# A nanobody against an IS200-like transposase domain

Target, a bacterial transposase IS200-like domain-containing protein: MRRRHQRLNFVGSLHFVTTVTLERGNWFVSVNACTEILTIFEHYRKQCGLDCFGYVLMPDHLHALLMQTADDKTVSQFMNSLKRETSKSLHLADFAADTLWRERYDDVLIPGQRAAAARIEYMHYNPVRRGLVTEATDYLWSSVRFYFELSDHGLVTLSRP

Starting nanobody: QVQLVESGGSLVQPGGSLRLSCAASGRSVWSLTMGWFRQAPGKEREFVAAISWSGVRTNYADSAKGRFTLSRDNTKNTVYLQMNSLKPDDTAVYYCAAGRNVTPTSSEKKYDYWGQGTQVTVSS

Modelled complex:
Amino acid sequence: MRRRHQRLNFVGSLHFVTTVTLERGNWFVSVNACTEILTIFEHYRKQCGLDCFGYVLMPDHLHALLMQTADDKTVSQFMNSLKRETSKSLHLADFAADTLWRERYDDVLIPGQRAAAARIEYMHYNPVRRGLVTEATDYLWSSVRFYFELSDHGLVTLSRP
Amino acid sequence: QVQLVESGGSLVQPGGSLRLSCAASGRSVWSLTMGWFRQAPGKEREFVAAISWSGVRTNYADSAKGRFTLSRDNTKNTVYLQMNSLKPDDTAVYYCAAGRNVTPTSSEKKYDYWGQGTQVTVSS
């Protein structure tokens, strides 16, 4: 049975994506690892012309809210490039996994601004809920600091919903 | 900076209803958690209710649960407090507050911006 709404790609489609490390390995803990993942994320976001409305890089997974802006450059293409290139990069840095990510990722179409805001809040709260920080604004690897205007220089260029 | 302007406070009979509004304006208003506190004469300011930026998360003080409903309209950067079944004990100045907290907390320290207050009086 096919999943309803999975990977439906059109200009203006808004996608909440989740990708999880193989066996939920905690690969994204060091500054170097997190910086590398988000640098690759931003490179391919620009290449695919996607708007990013929010993200969080957790030790064992990534969430992002992404919008397709061109017919021939999809969120699926971005995710394939991201997963491939981050796997290569961390493998070369002698992280023992040959495959960084699970084969599949989740892609949920978001129907409007209220649902988008809810997913952004979910992403920003996740480090607090997981006990990584006591305040969301102390977690460097999410979009929260953009939303509270605490930093102009995050690694990912964000769009306002 | 953010400015908060409350409206809707008035005199009402016990059992009556009021709707308070708080409009936010200024820079950076588009992601704030907003809420209401109140202060009766001679008492400490107390938490009433707060709502997250998305509207998904709310928090109500026990005294407000079942009687008050908080909602927001982000196209107007405005929150509304619908107060039903009002009692003389609800008489207070109601203050709008806004903060950079991701979740709607009852801790007044987490709210950076405050309005001037609107008077609600419940009396026969």
């Amino acid at each position: 049975m096919r999943r309803r709404h999975q990977r439906l790609n059109f200009v203006g489609s808004l996608h909440f994506v989740t990708t999880v490390t193989l066996e939920r390995g905690n690969w994204f803990v060091s500054v170097n690892a997190c910086t590398e993942i988000l640098t690759i994320f931003e490179h391919y976001r620009k290449q695919c012309g996607l708007d990013c409305f929010g993200y969080v890089l957790m030790p064992d997974h990534l969430h992002a809210l992404l919008m397709q802006t061109a017919d021939d450059k999809t969120v699926s293409q971005f995710m394939n490039s991201l997963k491939r290139e981050t796997s290569k990069s961390l493998h070369l840095a002698d992280f023992a996994a040959d495959t960084l990510w699970r084969e599949r990722y989740d892609d949920v179409l978001i129907p409007g601004q209220r649902a988008a805001a809810a997913r952004i809040e979910y992403m920003h709260y996740n480090p607090v809920r997981r006990g990584l920080v006591t305040e969301a604004t102390d977690y460097l690897w999410s979009s929260v600091r953009f939303y509270f205007e605490l930093s102009d220089h995050g690694l990912v260029t964000l769009s306002r919903p | 900076q953010v400015q908060l302007v409350e409206s809707g406070g008035s005199l009402v009979q016990p059992g009556g209803s009021l709707r308070l509004s708080c409009a936010a304006s200024g820079r950076s208003v588009w992601s704030l958690t907003m809420g209401w506190f109140r202060q009766a004469p001679g008492k400490e300011r107390e938490f009433v209710a707060a709502i997250s930026w998305s509207g998904v998360r709310t928090n109500y003080a026990d005294s407000a649960k079942g009687r008050f409903t908080l909602s927001r309209d982000n196209t107007k950067n405005t929150v509304y407090l619908q107060m039903n079944s009002l009692k003389p004990d609800d008489t207070a100045v109601y203050y709008c507050a806004a903060g950079r907290n991701v979740t709607p907390t009852s801790s007044e320290k987490k709210y950076d911006y405050w309005g001037q207050g609107t008077q609600v009086t419940v009396s026969s």

Numbering runs sequentially along each chain. Binder residues discussed here are numbered 110 or lower, and target residues higher. All structures and outcomes are model predictions, and none is an experimental result.

The site is largely helical. The binder's CDR1 lies against target Y147 and E149. CDR2 covers A117, A118 and I120 and forms polar bonds with E121, while CDR3 reaches Y125, E135, A136 and F148. Each variant is built from the working design, the best sequence so far, and compared with it.

## The surface around F148 and Y125

The first variant combines S28N, R100Q and T103V. S28 hydrogen-bonds to E149, R100 packs against F148, and T103 rests on Y125. The binder's predicted hold loosens greatly. No reliable pose emerges, so the loss cannot be traced to a particular contact.

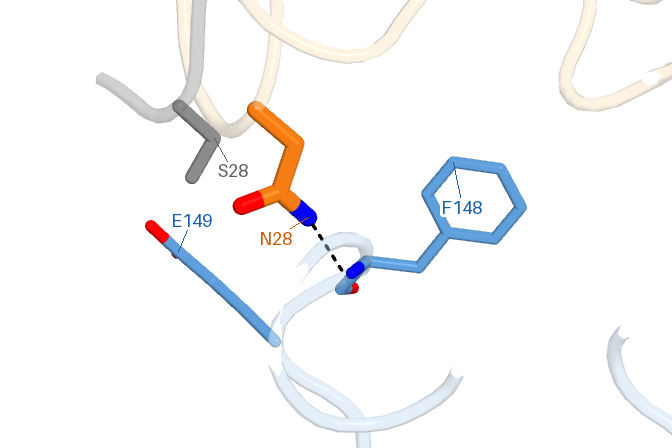
S28N near target F148 and E149, with the old side chain gray, the new one orange and target residues blue. Here and below, any dashes link polar atoms that lie close in one sampled model; the discussion ignores those that don't recur across predictions.

Next come S31H, G55P and N101D. S31 packs on Y147 and hydrogen-bonds to its backbone, while G55 grazes R114 and N101 grazes F148. Predicted affinity worsens sharply, and the placement is uncertain. Histidine may crowd the serine's site, or proline may strain CDR2.

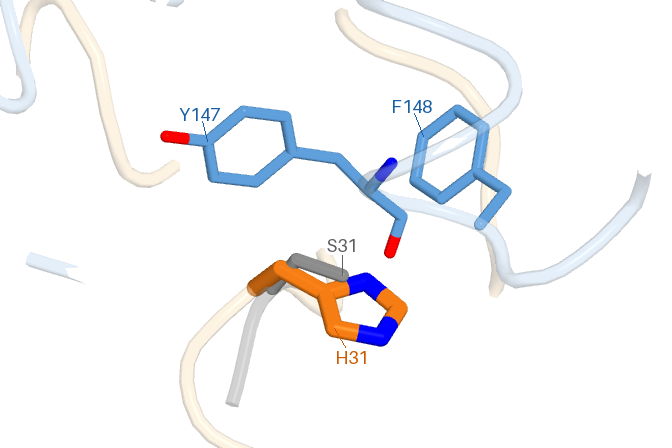
S31H near target Y147 and F148, laid onto the earlier pose.

S28P, S31T and R100F alter the contacts with E149, Y147 and F148, respectively. The computed effect on binding is a large reduction, with no dependable pose. Proline cannot supply the side-chain hydrogen bond of S28, although the other mutations may matter as much.

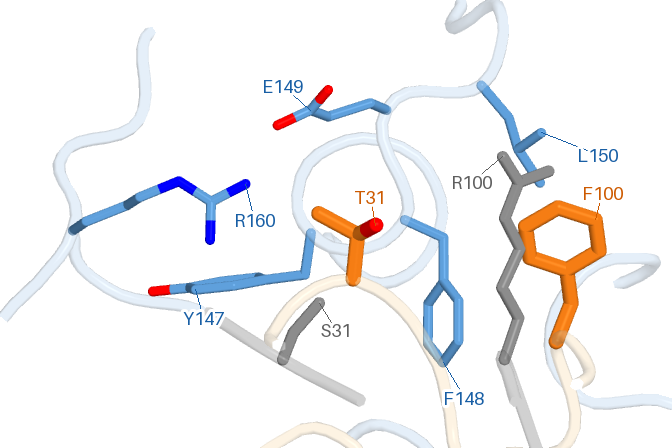
S31T and R100F beside target Y147, F148, E149 and L150.

S54V accompanies R100Y and T103R, which replace residues lying on F148 and Y125. S54 fits against A117 and A118 and hydrogen-bonds to E121 through both backbone and side chain. This variant is predicted to be far looser, and its pose is unresolved. Valine's lack of a hydroxyl for E121 is one plausible cause.

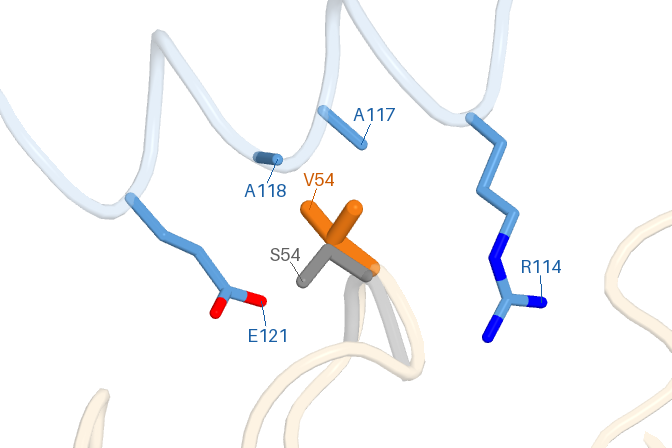
S54V among target R114, A117, A118 and E121, laid onto the earlier pose.

S28V, N101R and T103V change the serine bonded to E149, the asparagine skimming F148 and the threonine on Y125. In the model, this looks like an improvement. V28 has no steady contact, V103 still packs on Y125, and R101 forms a salt bridge with E135. The new charge pair is a likely contributor, though it is not tested alone. All three mutations enter the working design.

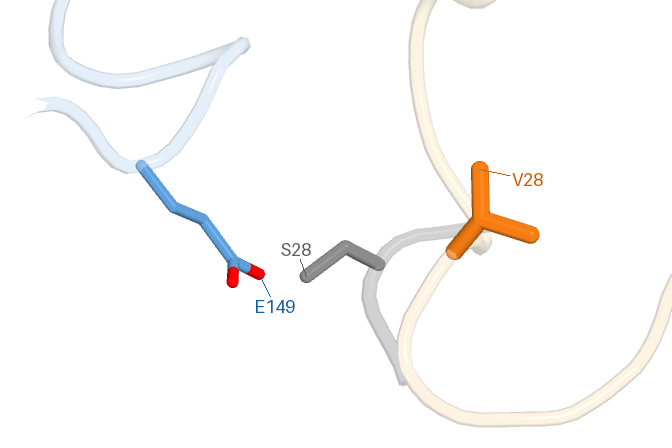
S28V beside target E149.

## CDR2 and the helix carrying E121

W53M is paired with T105G. W53 packs on A117, I120, Y147 and P161, and its backbone hydrogen-bonds to E121. T105 has no steady contact. Versus the working design, this variant is predicted to be much the stronger binder.

M53 packs on A117, I120 and E121, while G105 stays clear of the target. Binder W30 leaves R160 and gains A117, V28 reaches F148, and R27 approaches the like-charged R160. The slimmer, flexible methionine may let CDR1 settle differently, though glycine could also help by relaxing CDR3. Both mutations are carried forward.

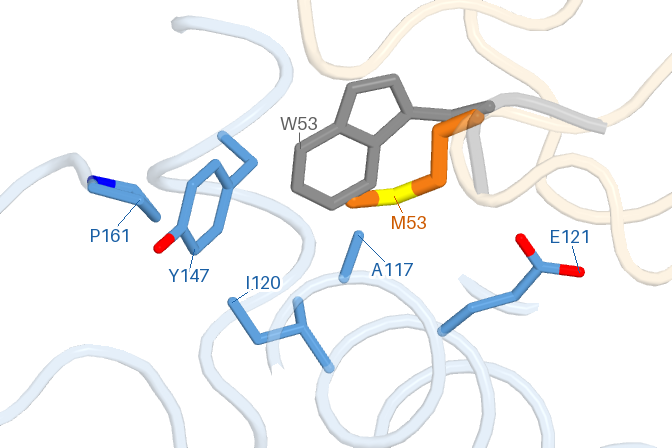
W53M among target A117, I120, E121, Y147 and P161.

S52D and V56G replace a hydrogen-bond partner of E121 and a valine that only brushes A118 and E121. The modelled grip slackens greatly, and no convincing pose is found. Aspartate would put a negative charge beside the glutamate, making repulsion a reasonable explanation.

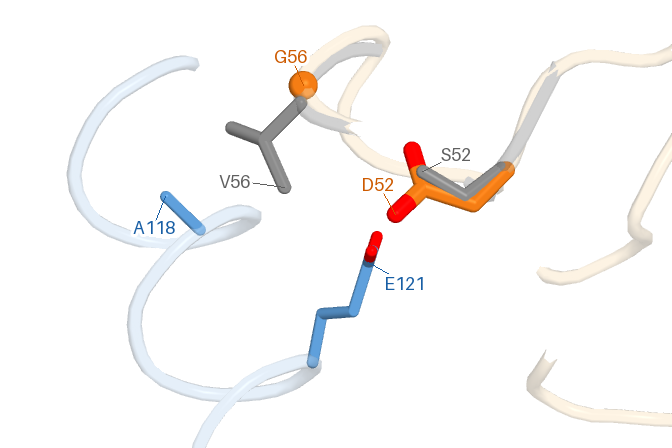
S52D and V56G near target A118 and E121, laid onto the earlier pose.

## From E149 across to E135

R27Y, V28H and S54R follow. R27 forms a salt bridge with E149 near R160, V28 packs on F148 and E149, and S54 bonds to E121. Expected affinity falls steeply, with no trustworthy pose. Tyrosine forfeits the charge pair, and arginine may be too large for position 54 despite complementing E121 in charge.

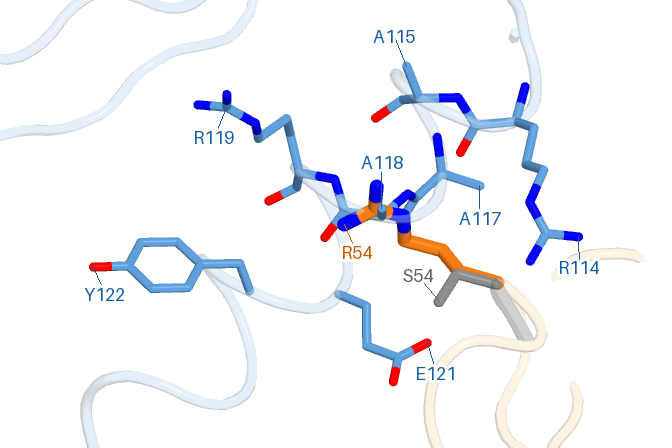
S54R near target A117, A118 and E121, laid onto the earlier pose.

The next variant carries R27H, V56L and R100A. R27 pairs with E149, V56 skims A118 and E121, and R100 now both packs on F148 and hydrogen-bonds to its backbone. The predicted effect is a large reduction in binding.

H27 scarcely reaches E149, and L56 remains peripheral. A100 still touches F148 but loses the hydrogen bond, while V28 and S31 lose their packing on that residue. The arginines' reach and polar bonds probably help seat the loops around F148.

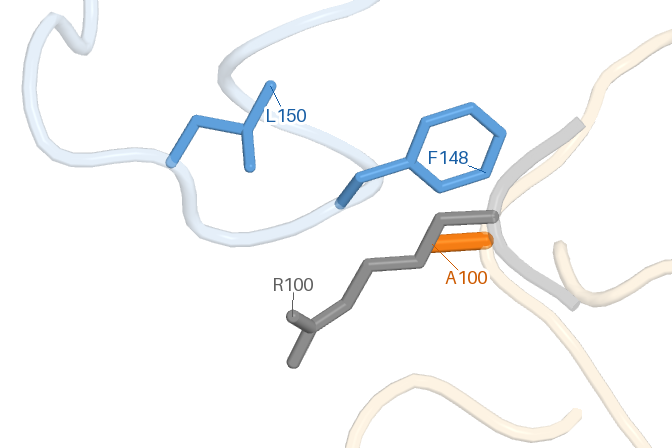
R100A beside target F148 and L150.

R57P, R101L and V102I alter an arginine that pairs with E121 and packs on Y125, another that pairs with E135, and a valine against Y125, A136 and F148. The model marks this variant as far looser and cannot place it reliably. Removing salt bridges to both glutamates probably outweighs the modest enlargement at 102.

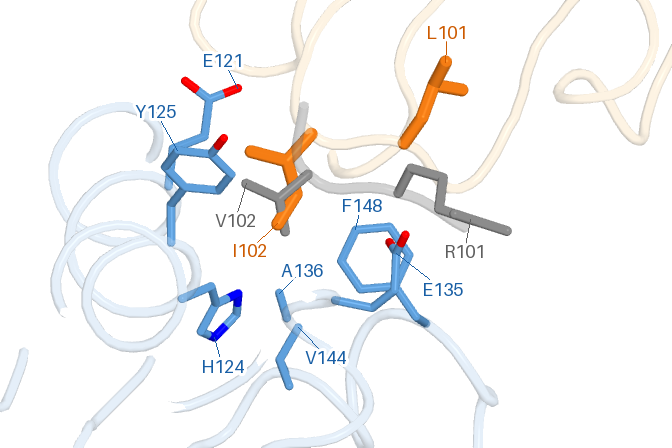
V102I and R101L near target Y125, E135, A136 and F148.

R27H, V28R and S31Y all fall in CDR1. R27 pairs with E149, V28 packs on F148 and E149, and S31 lies against Y147 and F148, bonded to the Y147 backbone. Computationally, this looks like a long step backward.

H27 hydrogen-bonds to E149. R28 forms a salt bridge with E149 and bonds to the F146 backbone, but lies near the positive R160. Y31 keeps only its packing on Y147, binder W30 loses A117 and I120, and L32 loses F148. The new polar bonds apparently fail to repay the lost hydrophobic packing.

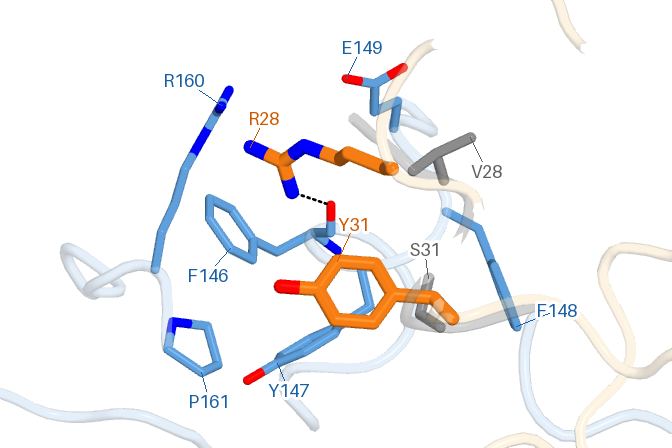
V28R and S31Y beside target F146, Y147, F148, E149 and R160.

V56H, R100G and V102S replace a marginal contact near A118, the arginine on F148, and the valine against Y125, A136 and F148. The variant is predicted to be a much weaker binder than the working design, and its pose is unsettled. Glycine and serine would leave the target's aromatic rings less covered, which may explain the loss.

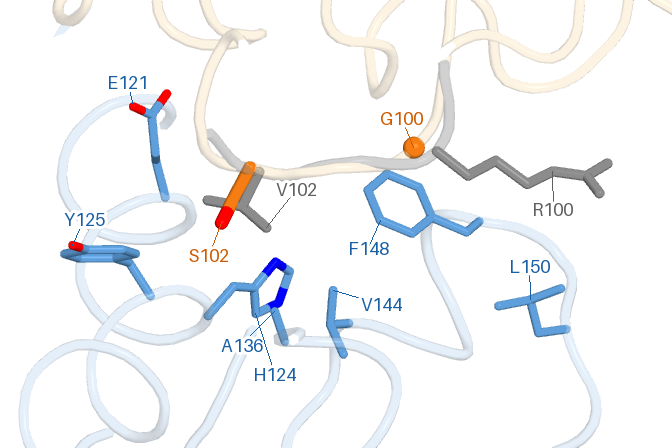
V102S and R100G near target Y125, A136 and F148, laid onto the earlier pose.

## The Y147 region and neighbouring loop positions

S31L, M53K and R100F change the serine bonded to Y147, the methionine on A117, I120 and E121, and the arginine on F148. The computed hold weakens greatly, with no reliable placement. Leucine and phenylalanine cannot make side-chain hydrogen bonds, and lysine brings a charge to a partly hydrophobic patch. Any of these could be costly.

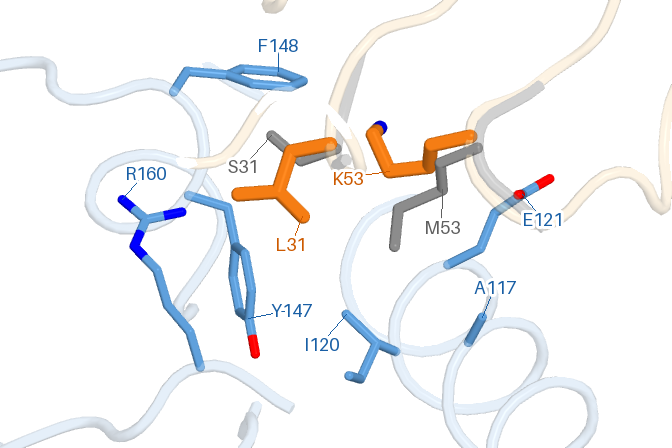
M53K and S31L near target A117, I120, E121 and Y147, laid onto the earlier pose.

S31R, V56P and K110R involve the same serine, the valine at the edge of A118, and a lysine paired with E135. Predicted affinity worsens markedly, and the pose is uncertain. Since K110R preserves the charge, crowding at 31 or backbone strain at 56 seems the likelier cause.

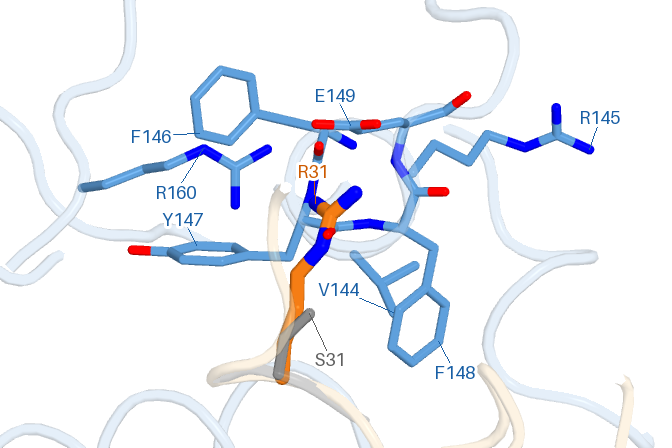
S31R near target F146, Y147 and F148, laid onto the earlier pose.

L32E and S54A replace a leucine on F148 and the serine bonded to E121. The modelled effect on binding is a large reduction. E32 has no steady contact. A54 keeps its packing and backbone hydrogen bond but loses the side-chain bond to E121, while binder V28 loses F148 and W30 loses Y147. Both the missing hydroxyl and a charge in place of a hydrophobic contact may contribute.

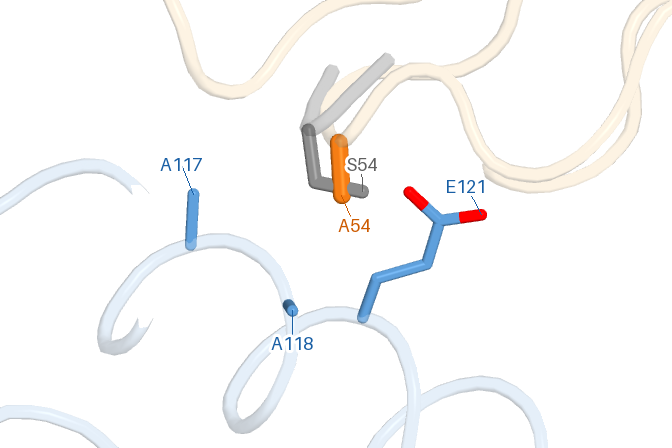
S54A beside target A117, A118 and E121.

T33V, G55A and S107T are conservative changes. T33 and S107 have no steady target contact, and G55 only grazes E121. This variant is predicted to be tighter. The new residues are just as remote, and V102 loses its packing on F148, so the contacts do not explain the gain. All three mutations join the working design.

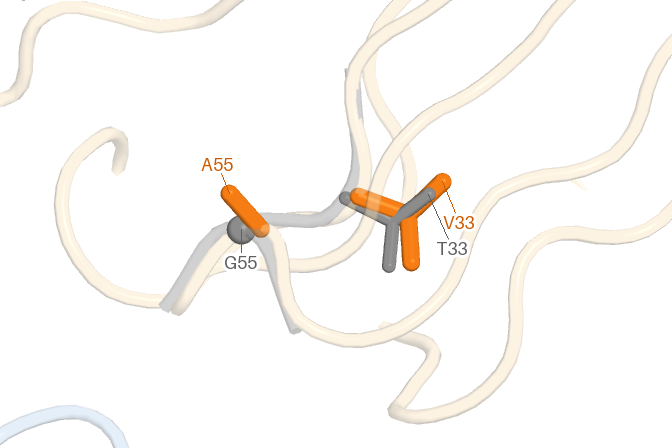
G55A and T33V, with no target residue close enough to be drawn.

R27H, R100Y and V102K alter the arginine that pairs with E149 and touches R160, the arginine on F148 and L150, and the valine on Y125 and A136. In the prediction, this looks like a major setback, and no credible pose appears. Losing the salt bridge and placing a charge against a hydrophobic surface are both plausible causes.

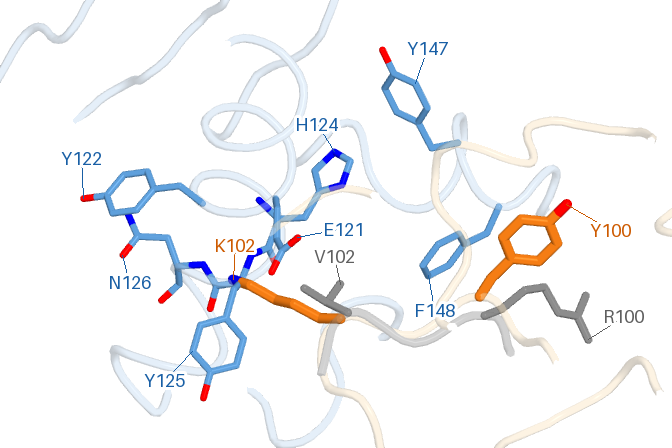
V102K and R100Y near target H124, Y125 and F148, laid onto the earlier pose.

## What the target wants

The best design carries S28V, T33V, W53M, G55A, N101R, V103 in place of threonine, T105G and S107T. It has a confidently modelled interface and is predicted to bind far better than the start.

Final nanobody: QVQLVESGGSLVQPGGSLRLSCAASGRVVWSLVMGWFRQAPGKEREFVAAISMSAVRTNYADSAKGRFTLSRDNTKNTVYLQMNSLKPDDTAVYYCAAGRRVVPGSTEKKYDYWGQGTQVTVSS

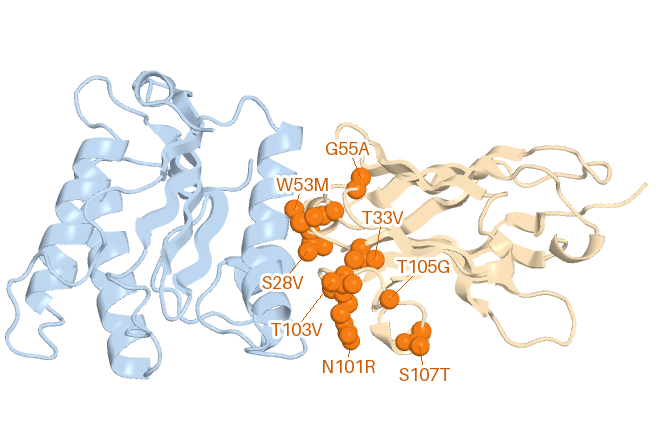
The final complex, with the target pale blue, the binder pale orange and side chains that differ from the start as orange spheres.

The predictions favor hydrophobic packing flanked by charge pairs. Binder W30 and M53 cover target A117 and I120, with W30 also reaching Y147 and P161. V28, L32 and the long side chain of R100 lie against F148, and V102 and V103 cover Y125. Arginines at 27, 57 and 101 meet target E149, E121 and E135, respectively. Small hydroxyl side chains suit the close polar contacts, with S31 bonding to the Y147 backbone and S52 and S54 to E121.

The predictions disfavor bulk at 31 and 54, acidic residues at 32 and 52, polar or charged residues at 102, and prolines at the loop positions tried. Every variant that replaces R27, S31, S54 or R100 fares much worse. Because mutations always come in groups, these preferences remain inferences, best supported where different combinations point the same way.